# Reshaping a minibinder against a cupin domain-containing protein

The surface this binder covers, on a cupin domain-containing protein, is a patch of strands and loops where aromatic and aliphatic side chains lie among lysines and acidic residues. The binder is a helical miniprotein of 69 residues. All structures and binding changes here come from a computer model judging predicted interfaces, and none is measured.

Target sequence: MQIVEKAGTHGSFKGDAKIFSGEVKVEMMFKANEWRNFSGGLVEFSKGARSAWHTHPKGQTLIVTEGEIITKAEGQKAIIAKKGDVISCPVGVKHFHGASDTSAGAHIALTSEINGKNVEWLELVSDEEYEKALKEARN

Starting binder: DEEYRRVVEALAPQLRARGIDPDELLRLVERVDPERYERNVAAELQFGDSEESILDWLRRAYEEARRAQ

Structure prediction before any mutation:
């Protein structure tokens, strides 16, 4: 049976400082279930905010919904994605994403899972690493 | 810092029912990478939707920590 899950009715919370730097607002939009092996979340980053480094055992797809999102995979050049862009995060690739240092940004995260696991959180992204990634993406 | 310890202690009976010694789990986590486990427990508390999801994460962490020795 088709259902509509209304925007804004799931509640939101501030992302924990152990896994986000800066102000991040998260809304869990839907969960995996018996016929869908991925969850959906809306993540809003204030300027300068970003996730920790992390990996996904079954990958992740991000859809930028507002502003700009910096995205960095280990060993690759950082990129700034804009509203409407899709960021594909392959299985096991260490990466992070966040807003730019000058403006807020937001994305939907579609995160696949296996055996109830969809993410492994690693170290926080230092200010130095974040600034380096921004320079990298703007060149 | 102390949050994964509190969670493991609160879930100790459930961990034992699954064949996991909570004291061994805590020793292994602190020896291997306590910062990683603290981050991931915090994430499960925010994003996890059940006690079962937390227990499953702890089981996987235990198995990984045993192998990392």
């Amino acid at each position: 049976m088709q259902i509509v899950e209304k925007a804004g009715t799931h509640g939101s919370f501030k992302g924990d400082a152990k896994i986000f730097s800066g102000e991040v607002k998260v809304e869990m939009m839907f969960k995996a279930n018996e016929w869908r092996n991925f969850s959906g979340g809306l993540v809003e980053f204030s300027k300068g905010a970003r996730s920790a480094w992390h990996t996904h055992p079954k990958g992740q797809t991000l859809i930028v919904t507002e502003g700009e999102i910096i995205t960095k995979a280990e060993g690759q050049k950082a990129i700034i994605a804009k509203k409407g862009d899709v960021i594909s995060c392959p299985v096991g690739v260490k990466h992070f994403h966040g807003a730019s240092d000058t403006s807020a940004g937001a994305h939907i995260a579609l995160t696949s899972e296996i055996n109830g696991k969809n993410v492994e959180w690693l170290e926080l992204v230092s200010d130095e690493e974040y600034e380096k990634a921004l320079k990298e993406a703007r060149n | 810092d102390e949050e994964y310890r509190r969670v493991v202690e609160a879930l100790a009976p459930q961990l034992r029912a699954r064949g996991i010694d909570p004291d061994e789990l805590l020793r292994l986590v602190e020896r291997v990478d306590p910062e990683r486990y603290e981050r991931n427990v915090a994430a499960e508390l925010q994003f996890g939707d059940s006690e079962e999801s937390i227990l499953d994460w702890l089981r996987r962490a235990y198995e990984e920590a045993r192998r990392a020795q």

Each variant alters the binder and is compared with its parent, the best design up to that point.

## N40->A

Is the N40->A variant predicted to bind less or more avidly than the parent?

Result: Far less avidly. In the parent, N40 on helix 3 hydrogen-bonds to the target's E120 and the backbone of W121, and rests against W121. Alanine cannot make those bonds, which probably explains why the model finds no convincing way to dock it.

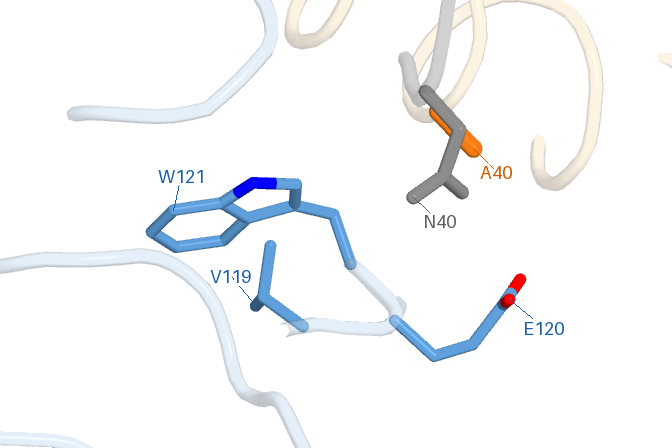
N40->A is laid onto the parent's pose near target V119, E120 and W121, with the old side chain gray, the new one orange and target residues blue. Only one of the repeated predictions is pictured each time, with dashes for its possible hydrogen bonds; the text goes by what most predictions agree on, which may be fewer bonds.

## D1->S

Does D1->S reduce the binder's predicted affinity?

Result: No, affinity seems steady. Neither aspartate nor serine at this loose end of the chain keeps in contact with the target, so the charge appears dispensable.

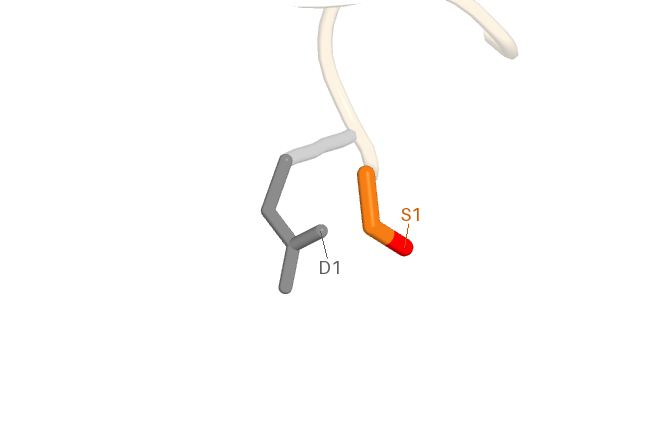
D1->S is shown with no target residue close enough to draw.

## R36->M/N40->S

Does R36->M/N40->S weaken modelled binding?

Result: Yes, greatly, and no reliable pose emerges. Both helix 3 residues engage the target's E120 in the parent, R36 through a salt bridge. Methionine has no charge, and serine may be too short to replace asparagine's hydrogen bonds. Either loss could contribute.

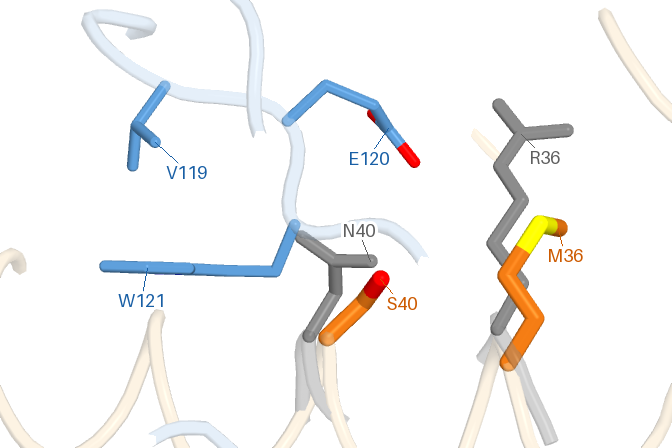
R36->M/N40->S is laid onto the parent's pose beside target V119, E120 and W121.

## R39->W/E64->D

How does R39->W/E64->D compare with the parent in predicted affinity?

Result: It falls far short, and its placement is uncertain. R39 on helix 3 lies against the target's K18, I19, L122 and E123 and hydrogen-bonds to the L122 backbone. A rigid tryptophan may fit poorly there. E64 on helix 4 has no lasting target contact, making it the less likely cause, though neither change is tested alone.

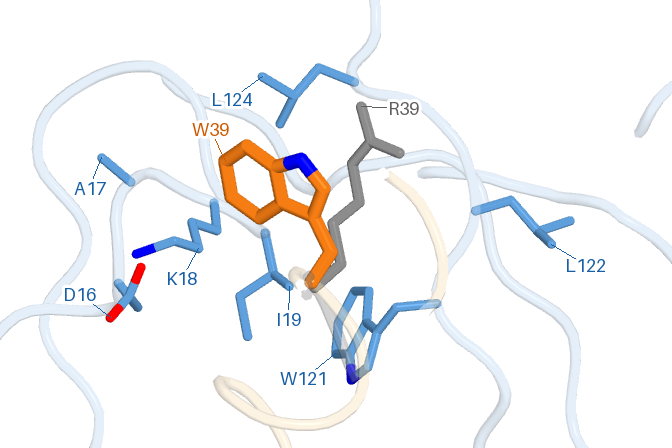
R39->W is laid onto the parent's pose among target residues including K18, I19, W121 and L122.

## W57->Y

How does W57->Y alter the computed interaction?

Result: The interaction is enhanced, and this variant becomes the parent. Both rings at this helix 4 position only graze the target's E120. Tyrosine is smaller and offers a hydroxyl near that acid, but the contacts do not explain the gain.

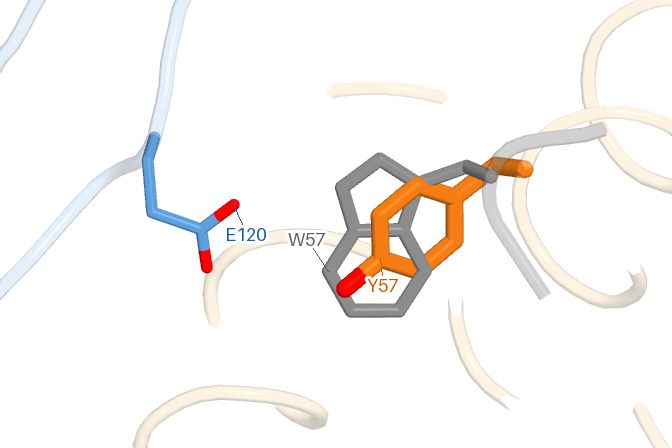
W57->Y is shown beside target E120.

## R36->L/N40->K/F47->Y

Is R36->L/N40->K/F47->Y expected to bind less or more avidly?

Result: Far less avidly, with no dependable docking. Leucine cannot keep R36's salt bridge to the target's E120, and lysine cannot copy N40's amide. F47, also on helix 3, nestles against the target's F13, I19, V26 and M28, a greasy pocket that may resist a hydroxyl. The effects cannot be separated.

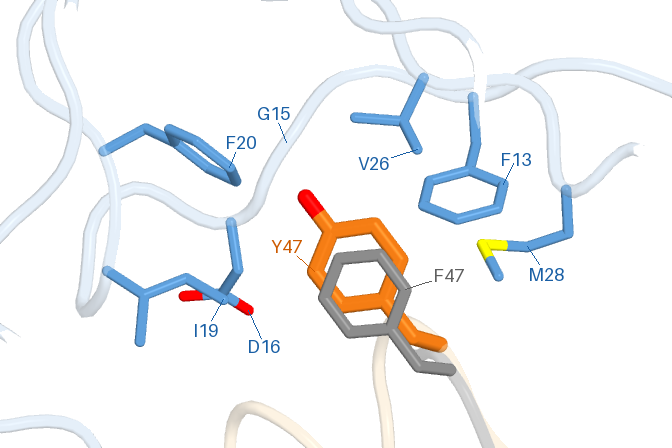
F47->Y is laid onto the parent's pose near target residues including F13, I19, V26 and M28.

## E3->W

Does E3->W lower predicted affinity?

Result: No, it seems unchanged. In this parent, E3 on helix 1 only brushes the target's K18, whereas tryptophan lies against it. Binder Y57 gains a hydrogen bond to target E120 while binder R36 stops packing there. The rearrangement brings no net benefit, and the parent stays.

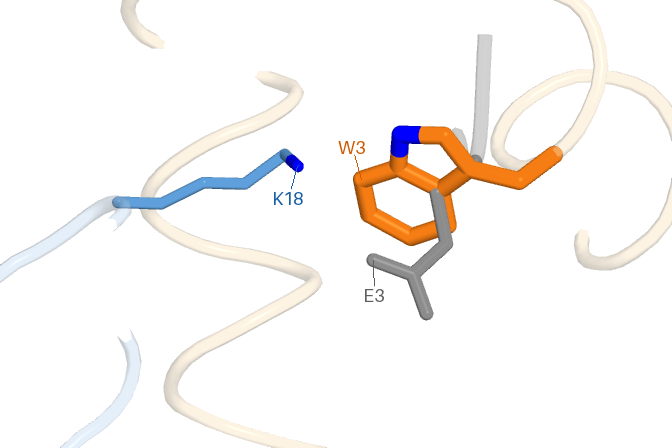
E3->W is shown next to target K18.

## D49->Y

Does D49->Y weaken predicted binding?

Result: Yes, it does. D49, in the loop after helix 3, touches the target's K31 and forms a salt bridge with it. Tyrosine instead hydrogen-bonds to the target's N118, apparently a poor exchange for the charge pair.

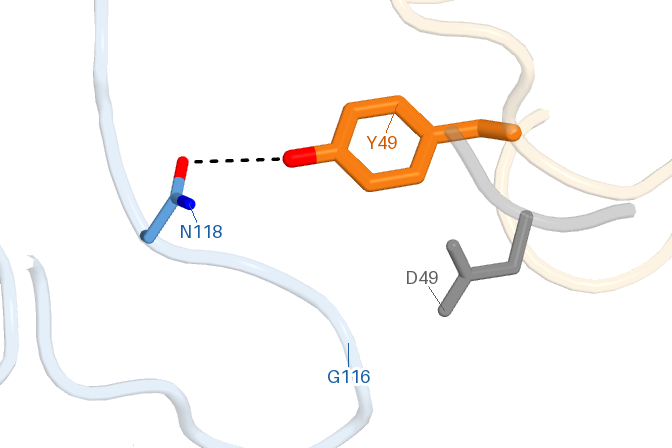
D49->Y is shown near target G116 and N118, with the old binder laid onto the new pose.

## R36->Q/R39->E/D49->E

How does the modelled affinity of R36->Q/R39->E/D49->E compare with the parent's?

Result: It is far lower, and the model cannot settle on a pose. Glutamine removes the charge that pairs with the target's E120. Glutamate at 39 cannot donate arginine's hydrogen bonds to the target backbone at K18 and L122, and brings an acid toward target E123. D49->E keeps its charge and looks milder, but is not isolated.

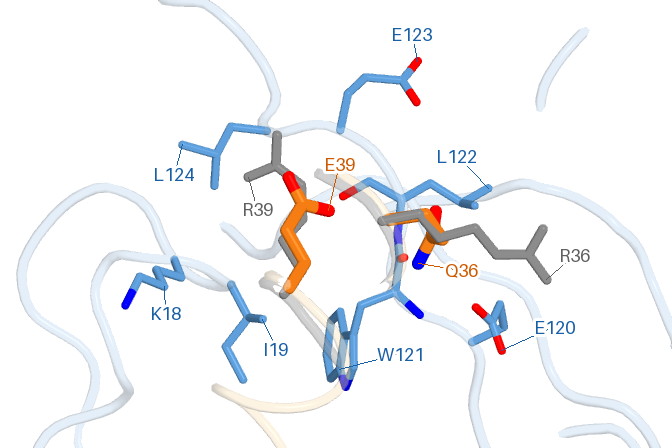
R36->Q and R39->E are laid onto the parent's pose near target residues including K18, E120, L122 and E123.

## E38->L

What does E38->L do to the predicted interaction?

Result: The interaction is diminished. E38 on helix 3 lies along the target's K18 and forms a salt bridge with it, while leucine hardly reaches it. This suggests that the lysine is better met by an acid than by a hydrocarbon.

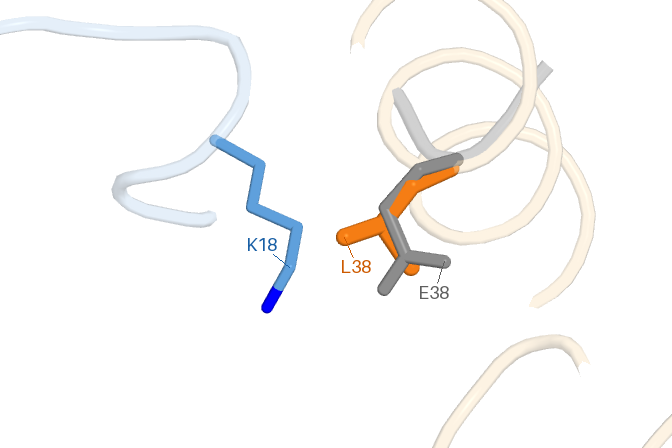
E38->L is shown beside target K18.

## D1->E/A43->I/Q46->L

Is D1->E/A43->I/Q46->L predicted to bind less or more avidly?

Result: Far less avidly, without a trustworthy pose. On helix 3, A43 fits against the target's I19 and W121, where isoleucine may be too bulky. Q46 covers the target's F13, G15 and D16 and hydrogen-bonds to the backbone of K14 and D16, which leucine's side chain cannot do. D1 only skims target K18, so the helix changes are the likelier causes.

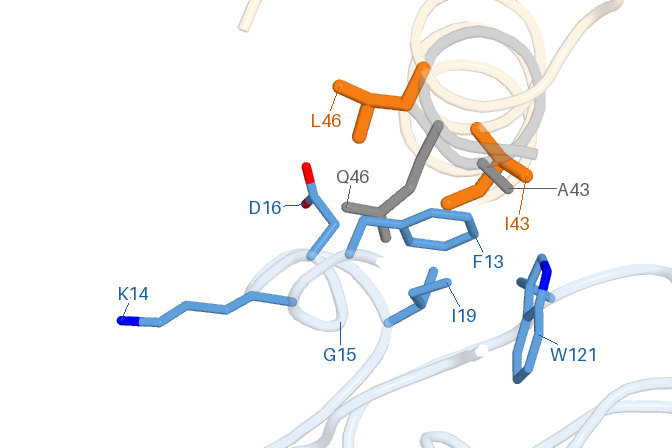
A43->I and Q46->L are shown with target F13, K14, G15, D16, I19 and W121.

## E3->D/E38->D

Does E3->D/E38->D reduce computed affinity?

Result: No, affinity seems to rise greatly, and this variant is the new parent. D3 forms a salt bridge with the target's K18, which E3 scarcely touched, and D38 retains both its salt bridge and its packing there. Binder R36 no longer packs against target E120. The shorter acids may hold the lysine more neatly between them, although the credit belongs to the pair.

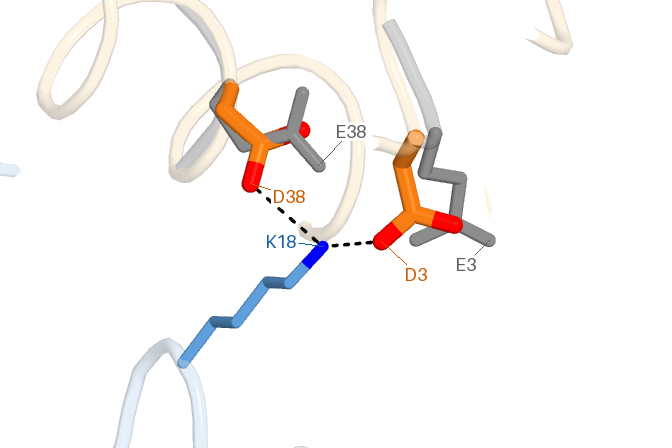
E3->D/E38->D is shown with target K18.

## Y4->L/E44->Q/S53->A

Does Y4->L/E44->Q/S53->A weaken modelled binding?

Result: No, it strengthens it, and all three changes are carried forward. Positions 4 (helix 1) and 44 (helix 3) make no sustained target contact before or after, and A53 (helix 4) just grazes the target's G116.

Elsewhere, binder R39 gains packing on target I19, binder A43 on target W121, and the backbone of binder G48 hydrogen-bonds to target K31. Binder D38 and A42 lose packing on K18, as does binder D49 on K31. The benefit may be an indirect change in seating, attributable to no single substitution.

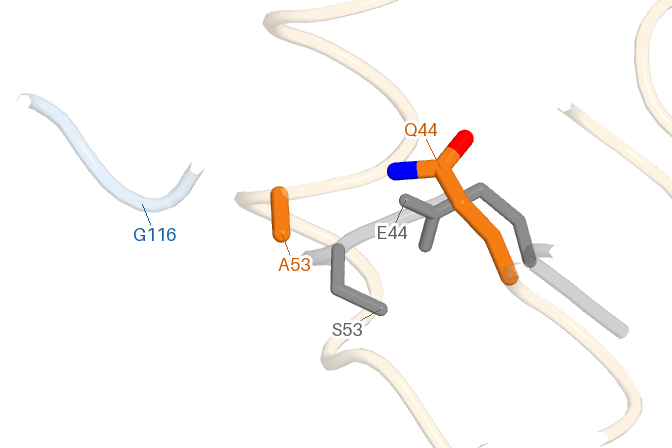
S53->A and E44->Q are shown with target G116.

## Q46->L/F47->Y/R60->H

How does Q46->L/F47->Y/R60->H compare with the parent in expected affinity?

Result: It falls far short. L46 still touches the target's F13 and D16 but loses glutamine's hydrogen bonds to the target backbone. Y47 stays in the hydrophobic pocket but loses target I19. On helix 4, R60 packs against the target's K117 despite their like charges, while histidine hardly touches it. Binder G48's bond to target K31 also disappears. Any reduced repulsion seems outweighed by these losses.

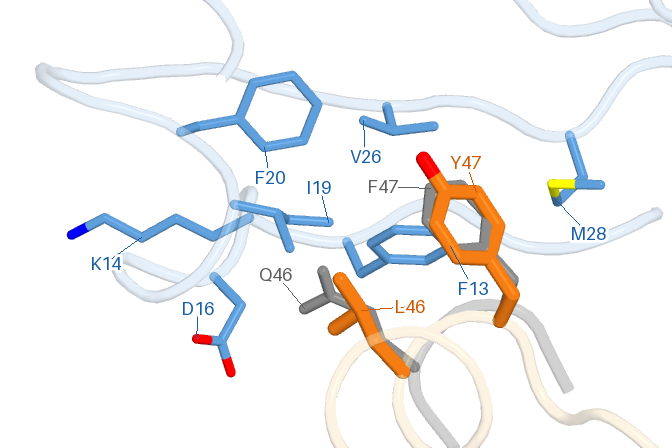
Q46->L and F47->Y are shown near target residues including F13, D16, I19, V26 and M28.

## V29->A/E30->R

How does V29->A/E30->R alter the predicted interaction?

Result: It leaves it essentially unaltered, so the parent stays. Both helix 2 positions remain out of steady contact with the target. Binder G48's hydrogen bond to target K31 goes here too, suggesting that it matters little.

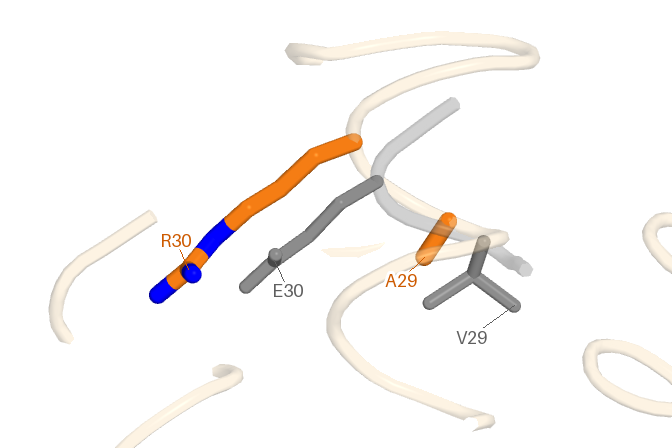
V29->A/E30->R is shown with no target residue near enough to draw.

## E2->D/V41->I/R59->Q

Is E2->D/V41->I/R59->Q modelled to bind less or more avidly?

Result: About equally avidly, and the parent is kept. These positions, on helices 1, 3 and 4, have no persistent target contact in either form. Binder Y57 gains packing against target E120 without evident benefit.

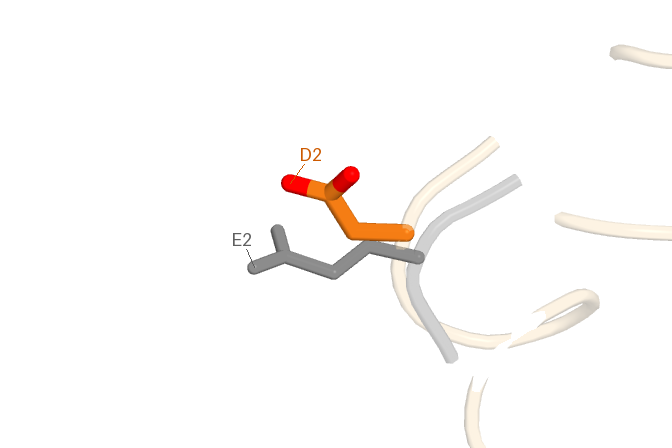
E2->D is shown with no target residue within drawing range.

## The final design and the target's preferences

The best design carries E3->D/Y4->L/E38->D/E44->Q/S53->A/W57->Y. It is predicted to bind far better than the starting design, with a confidently modelled interface.

Final binder: DEDLRRVVEALAPQLRARGIDPDELLRLVERVDPERYDRNVAAQLQFGDSEEAILDYLRRAYEEARRAQ

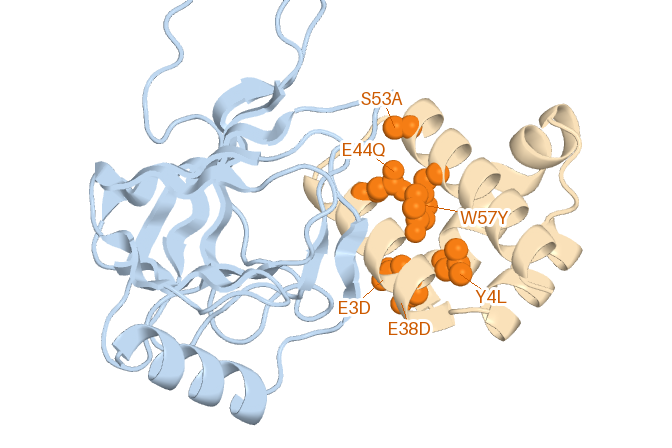
The final complex shows the target in pale blue, the binder in pale orange and the side chains that differ from the start as orange spheres.

The predictions favor keeping helix 3 as the center of the interface. Binder position 40 calls for asparagine, whose amide bonds to the target's E120 and W121 backbone. The models also support arginine at 36 for target E120, arginine at 39 and glutamine at 46 for exposed target backbone, a small alanine at 43, and phenylalanine at 47 for the hydrophobic pocket. These five are changed only in combinations, so their individual importance is less certain.

Around that center, the predictions favor aspartates at 3 and 38 facing the target's K18, tyrosine over tryptophan at 57 near target E120, and aspartate over tyrosine at 49, although its salt bridge is absent from the final model. They argue against trading the interface's charge pairs and hydrogen-bonding side chains for hydrophobic ones, and changes away from the contact surface mostly make little predicted difference.